The target is a NifU family protein, possibly a single domain of it.

Target sequence: MSMNEKISKVLSEKVNPVLASHFGGIKLTKFENGIAYVKMTGECSTCPSAQFIIEDVVKGIVMQEVPEVKDIVLDMSVDEELLDMARKILNKEKR

Starting binder, a 71-residue minibinder: SMEWKRLMKDMRKAIRVLKKKLKELKAQKKKDKIAIKVLEYLISLLEMGIARDLEPNYDAFKKLVDVILGD

Predicted structure:
């Protein structure tokens, strides 16, 4: 089982049930140099106070289950569809 | 790093551009609620990047700034 698969399994089986009443879930977007990059799947993906709670809870569970994970950080990337919406709102051409 | 600090200056500039456009959208008689939510979301992302010093996301913020500022 790959590291991505191990981390994703821990998120789906152990983390997301704890988060379900608050945020809808969390997913792994990449694992590099011992750092797991994660995004929330839900409406409150940018709520700063929720992010602090998620960092404490998510780190505790994932790092206990997958010791190779040295740190977990939020993935702040914006998908291309949303960037296209921003371009239209600001009346800009695609780069 | 110095590149991150320079990017944060551009992130602050991008926030000002978004807030100006957001004010224009909110002043319209028929409001575009989707556009307003998009701009509010992007503003909150940039503000969090600065407040939390989210340098590991340099590439993500750089791409966003380039879209907003036209670079």
């Amino acid at each position: 089982m790959s590291m991505n698969e191990k981390i994703s399994k821990v998120l789906s089986e152990k983390v997301n049930p704890v988060l379900a009443s608050h945020f809808g879930g969390i997913k792994l977007t990449k694992f590099e140099n011992g750092i797991a990059y994660v995004k929330m799947t839900g409406e409150c993906s940018t709520c700063p106070s929720a992010q602090f709670i998620i960092e404490d809870v998510v780190k505790g569970i994932v790092m206990q289950e997958v010791p190779e994970v040295k740190d977990i950080v939020l993935d702040m990337s914006v998908d291309e569809e949303l960037l296209d919406m921003a371009r239209k709102i600001l009346n800009k051409e695609k780069r | 790093s110095m590149e991150w600090k320079r990017l944060m200056k551009d992130m602050r500039k991008a926030i000002r551009v978004l807030k100006k456009k957001l004010k224009e959208l909110k002043a319209q008689k028929k409001k575009d609620k989707i556009a307003i939510k998009v701009l509010e979301y992007l503003i909150s992302l940039l503000e969090m990047g600065i407040a939390r010093d989210l340098e590991p996301n340099y590439d993500a913020f750089k791409k966003l700034v380039d879209v907003i500022l036209g670079d």

All structures and outcomes described here come from computation, and no affinity has been measured.

The first candidate has alanine in place of Leu18 in binder helix 1 and phenylalanine in place of Leu42 in helix 2. Predicted affinity stays about the same. The larger ring extends contact from target Val78 to Leu82, Leu83 and Ala86, but alanine gives up target Leu90, so gain and loss may cancel. The starting design remains the incumbent.

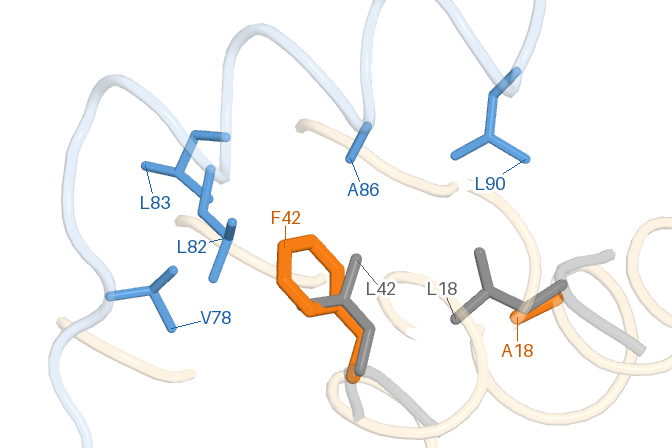
Phenylalanine at 42 and alanine at 18 with target Val78, Leu82, Leu83, Ala86 and Leu90; old side chains are gray, new ones orange and target residues blue. Each close-up shows one of several predicted models, with close polar atoms joined by dashes; only those that persist from model to model count as bonds in the text.

Alanine in place of Leu45 in binder helix 2, with arginine in place of Leu69 in helix 3, has no appreciable effect on modelled binding and is not retained. Alanine only grazes target Met76, against which leucine packs, and arginine loses a marginal contact with target Lys92. Neither leucine appears essential.

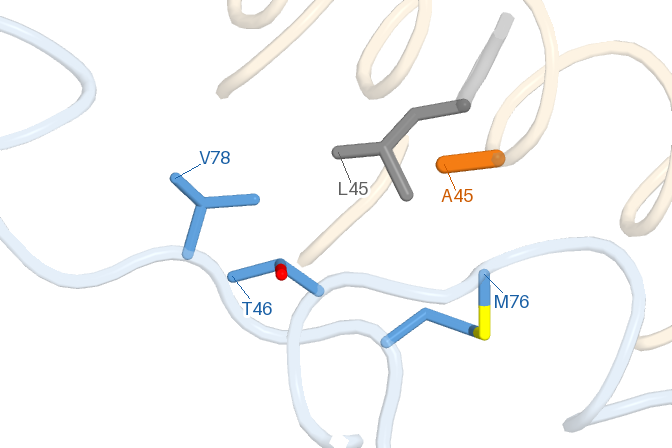
Alanine at 45 with target Thr46, Met76 and Val78.

Valine in place of Leu42, with leucine in place of the binder's loop residue Pro56, pushes predicted binding downward, and both are discarded. Valine exchanges target Val78 for Leu82, while Leu56 settles against target Tyr37 and Val73. Binder Leu54 and Ala60 lose target Met76 and Ser77, which may outweigh the new hydrophobic contacts.

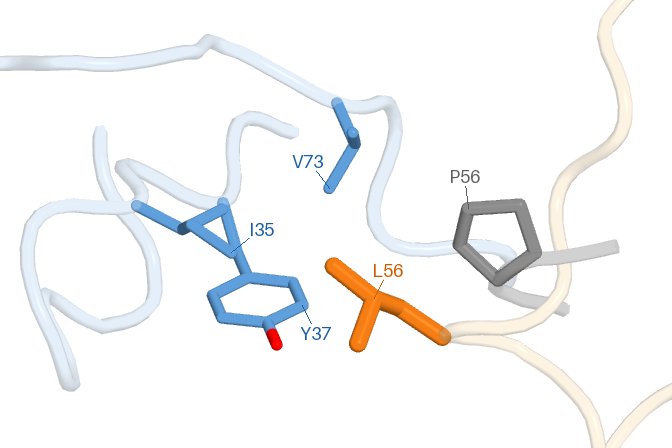
Leucine at 56 with target Ile35, Tyr37 and Val73.

Valine in place of Lys63 in binder helix 3 and glutamate in place of the terminal Asp71 seem not to matter for computed binding. The incumbent stands. Valine cannot keep the salt bridge to target Glu80 and scarcely reaches Leu83, and the terminus loses a backbone hydrogen bond to target Arg95. Such polar interactions may contribute little when exposed to water.

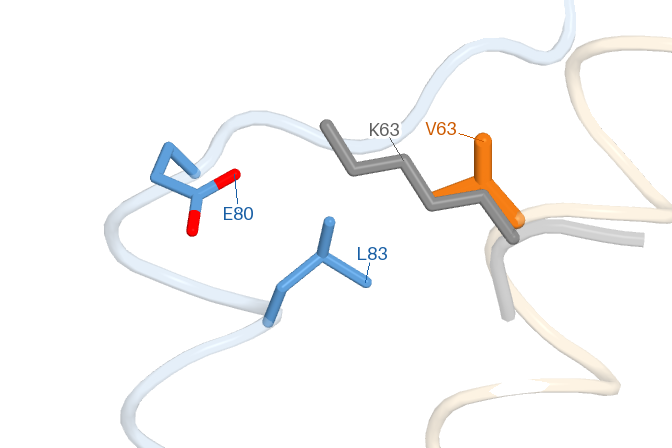
Valine at 63 with target Glu80 and Leu83.

Glutamate in place of Gln28 and histidine in place of Asn57, both in binder loops, reduce predicted binding and are dropped. Position 28 has no steady contact either way. Asn57 hydrogen-bonds to the backbone of target Leu74 and Met76, whereas histidine keeps only the Leu74 bond, despite added packing on Val73 and Asp75. The compact amide probably fits this backbone better, although the mutation is not tested alone.

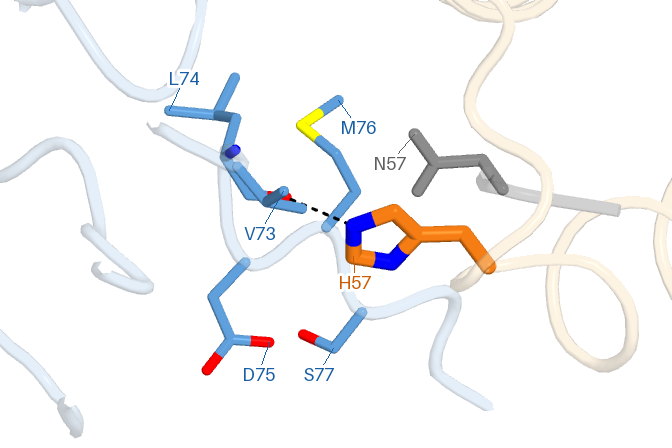
Histidine at 57 with target Val73, Leu74, Asp75, Met76 and Ser77.

With serine in place of Tyr41 and isoleucine in place of Leu45, both in binder helix 2, predicted affinity is about level, and the incumbent is kept. Isoleucine preserves the packing on target Met76. Serine abandons target Thr46 and Leu82, but binder Leu42 now reaches Leu82, perhaps compensating for the missing ring.

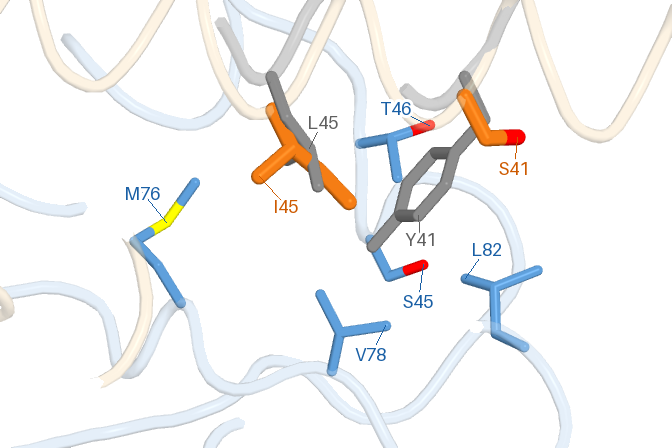
Isoleucine at 45 and serine at 41 with target Ser45, Thr46, Met76, Val78 and Leu82.

Methionine in place of Leu18 and valine in place of Lys21, in binder helix 1, are neutral in the prediction and are not adopted. Methionine only brushes target Leu90, and valine holds Leu90 but loses Ile89. This edge of the interface seems to tolerate looser packing.

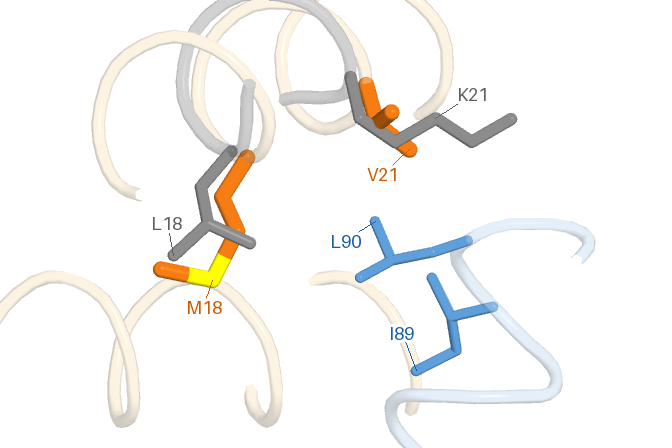
Valine at 21 and methionine at 18 with target Ile89 and Leu90.

Glutamate in place of the binder's loop residue Leu54, with lysine in place of Leu69, moves expected binding in neither direction, so the incumbent stays. Glutamate still lies against target Met76, presumably through its methylene groups, and lysine is as marginal to target Lys92 as leucine.

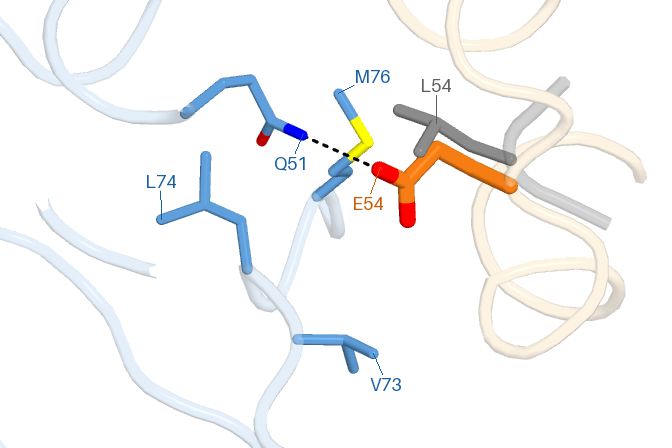
Glutamate at 54 with target Gln51, Val73, Leu74 and Met76.

Asparagine in place of Arg52 in binder helix 2 and proline in place of Ala60 in helix 3 appear to make no difference to modelled binding, and neither is kept. Asparagine trades packing on target Phe52 and a salt bridge with Glu55 for contact with Gln51, suggesting that this charge pair is dispensable. Proline, like alanine, rests on target Ser77.

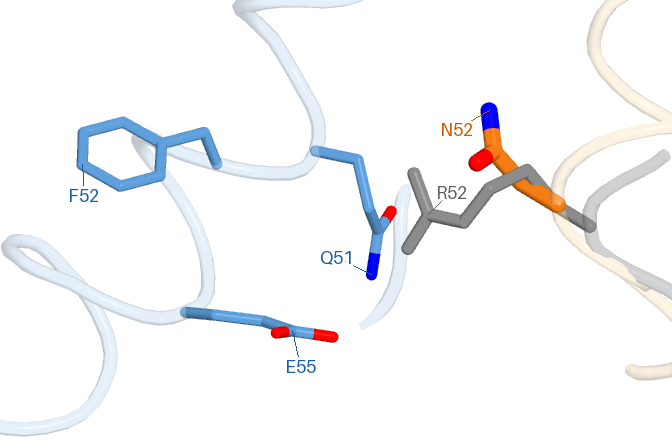
Asparagine at 52 with target Gln51, Phe52 and Glu55.

The next candidate places phenylalanine in place of Tyr41, glutamine in place of Pro56 and, in binder helix 3, phenylalanine in place of Leu64 and glutamate in place of Asp66. It does essentially nothing to predicted binding and is set aside. Both rings pack on target Val78, and Phe64 also on Leu83, while Gln56 makes only glancing contacts and Glu66 no steady ones. The added packing may be offset by binder Lys63 approaching the like-charged target Arg87 and by loss of the bridge to target Glu55.

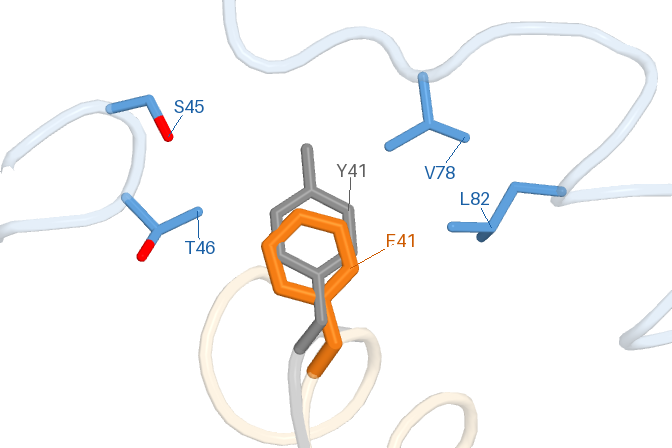
Phenylalanine at 41 with target Ser45, Thr46, Val78 and Leu82.

With asparagine in place of Leu45 and arginine in place of Pro56, predicted affinity goes up, and this candidate becomes the incumbent. Asparagine replaces packing on target Met76 with a hydrogen bond to its backbone. Where proline scarcely meets target Tyr37, arginine lies along Ile35 and Val73 and forms a salt bridge with target Asp71. Both supply polar pairing absent from the earlier variants at these positions, but their contributions cannot be separated.

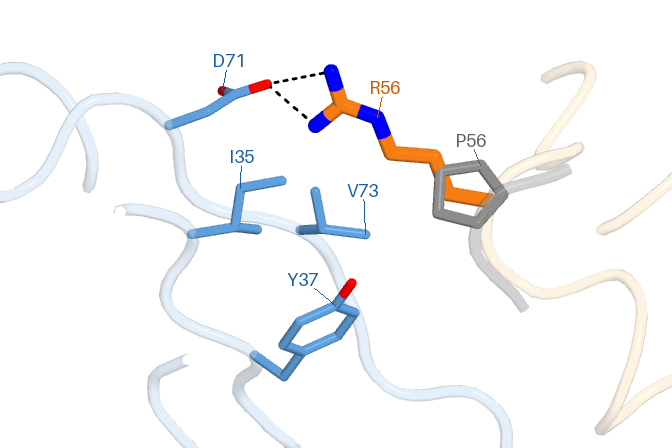
Arginine at 56 with target Ile35, Tyr37, Asp71 and Val73.

Tryptophan in place of Tyr41, methionine in place of Leu42, phenylalanine in place of Leu54 and, in binder helix 3, isoleucine in place of Val67 are together unfavorable in the prediction. None is carried forward. Trp41, Phe54 and Ile67 add contacts with target Val78, Gln51 and Leu83, respectively, while Met42 shifts from target Val78 to Ala86. Binder Asn45 loses its backbone hydrogen bond to target Met76, so the extra bulk may disturb that fit.

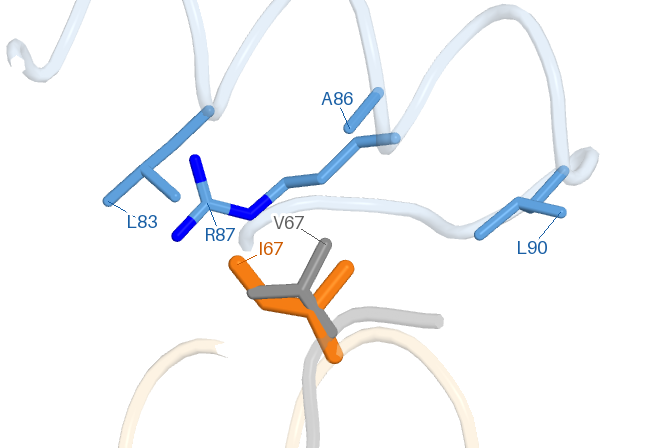
Isoleucine at 67 with target Leu83, Ala86, Arg87 and Leu90.

Proline in place of the binder's loop residue Lys31, with threonine in place of Arg52, pushes computed binding upward, and both enter the incumbent. Arginine, by now without its salt bridge, packs on target Phe52, whereas the short, branched threonine sits against Pro48 and Gln51. That fit may be closer. Position 31 has no steady contact, though proline could help by stiffening the loop.

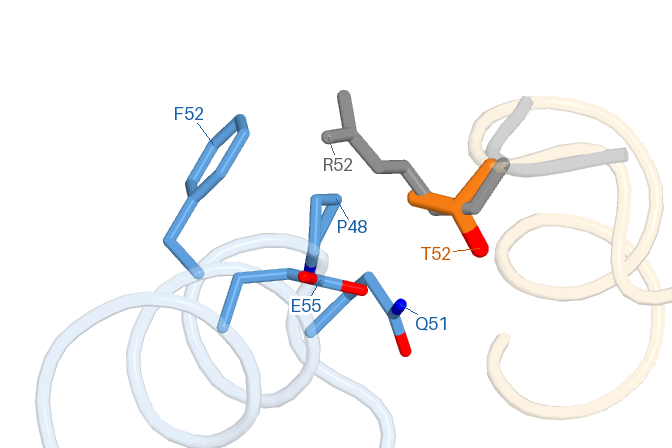
Threonine at 52 with target Pro48, Gln51, Phe52 and Glu55.

Glutamate in place of Gln28 and glutamate in place of Lys33, in binder helix 2, seem immaterial to predicted binding and are not retained. Neither position engages the target before or after. This supports the inference that histidine at 57 caused the earlier decline.

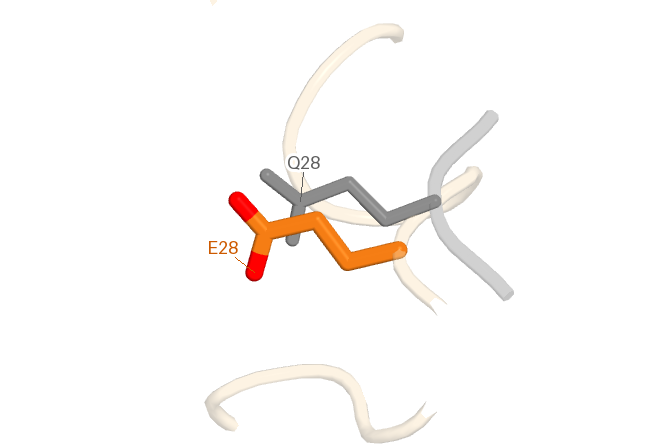
Glutamate at 28, with no target residue close enough to be drawn.

Another candidate has proline in place of Glu3 near the binder's N terminus, tyrosine in place of Asp10 in helix 1, asparagine in place of Asp53 in a loop and leucine in place of Ile68 in helix 3. It improves modelled binding and becomes the incumbent. Positions 3, 10 and 53 make no steady target contact. Leucine gives up packing on target Leu90 and a backbone hydrogen bond to Lys92, only skimming these and Ala86. The contacts do not explain the gain.

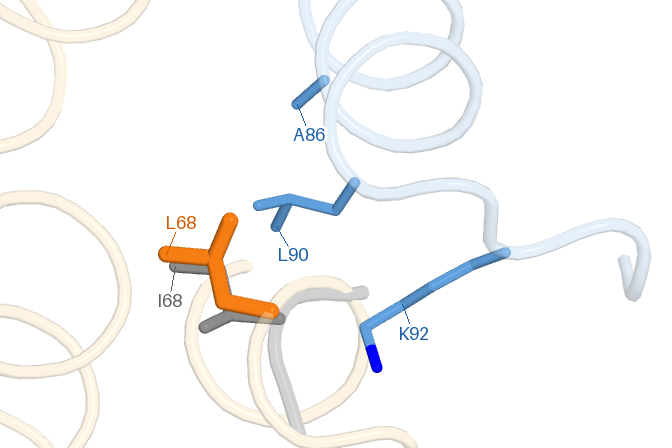
Leucine at 68 with target Ala86, Leu90 and Lys92.

With tryptophan in place of Arg56 and glycine in place of Leu68, predicted affinity goes down sharply, and the incumbent is kept. Tryptophan retains target Val73 but cannot form the salt bridge with target Asp71. Glycine keeps only a faint contact with target Leu90 and may loosen helix 3. Binder Asn45 also loses its hydrogen bond, and Leu42 and Thr52 lose target Val78 and Pro48, suggesting a wider disturbance attributable to neither mutation alone.

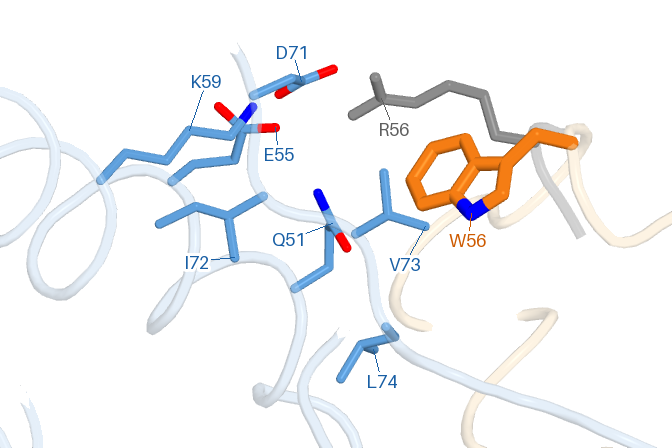
Tryptophan at 56 with target residues including Asp71, Ile72, Val73 and Leu74.

The best design overall is therefore the incumbent carrying Pro3, Tyr10, Pro31, Asn45, Thr52, Asn53, Arg56 and Leu68. It is predicted to bind far better than the starting design, with a confidently modelled interface.

Final binder: SMPWKRLMKYMRKAIRVLKKKLKELKAQKKPDKIAIKVLEYLISNLEMGIATNLERNYDAFKKLVDVLLGD

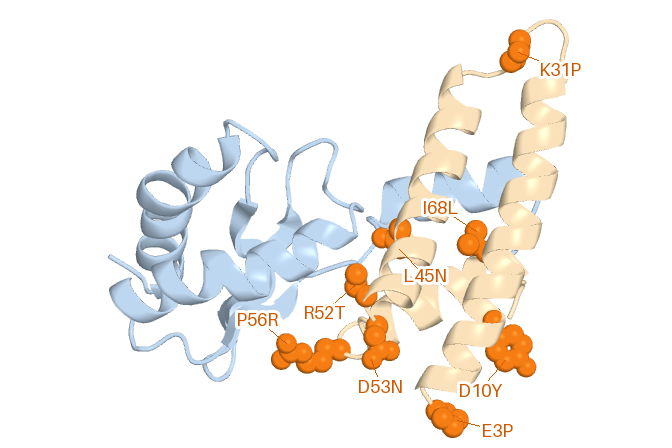
The final complex, with the target pale blue, the binder pale orange and side chains that differ from the start as orange spheres.

Against this target, the predictions favor precise polar pairing within a largely hydrophobic interface. Binder Asn45 and Asn57 offer small amides to the backbone of target Met76 and, for Asn57, Leu74, while Met48, Leu54 and Phe61 pack around Met76. A long, positive side chain at binder position 56 suits target Asp71 and Val73, and threonine at 52 suits target Pro48 and Gln51. Nonpolar binder residues at 35, 38, 39, 42 and 67 cover target Val78, Leu82, Leu83, Met85 and Ile89, although several are never varied. The salt bridges to target Glu55 and Glu80 appear optional. With the caveat that every mutation is tested in combination, the predictions disfavor histidine at 57, valine at 42 with leucine at 56, added bulk that costs Asn45 its hydrogen bond and, most strongly, tryptophan at 56 with glycine at 68.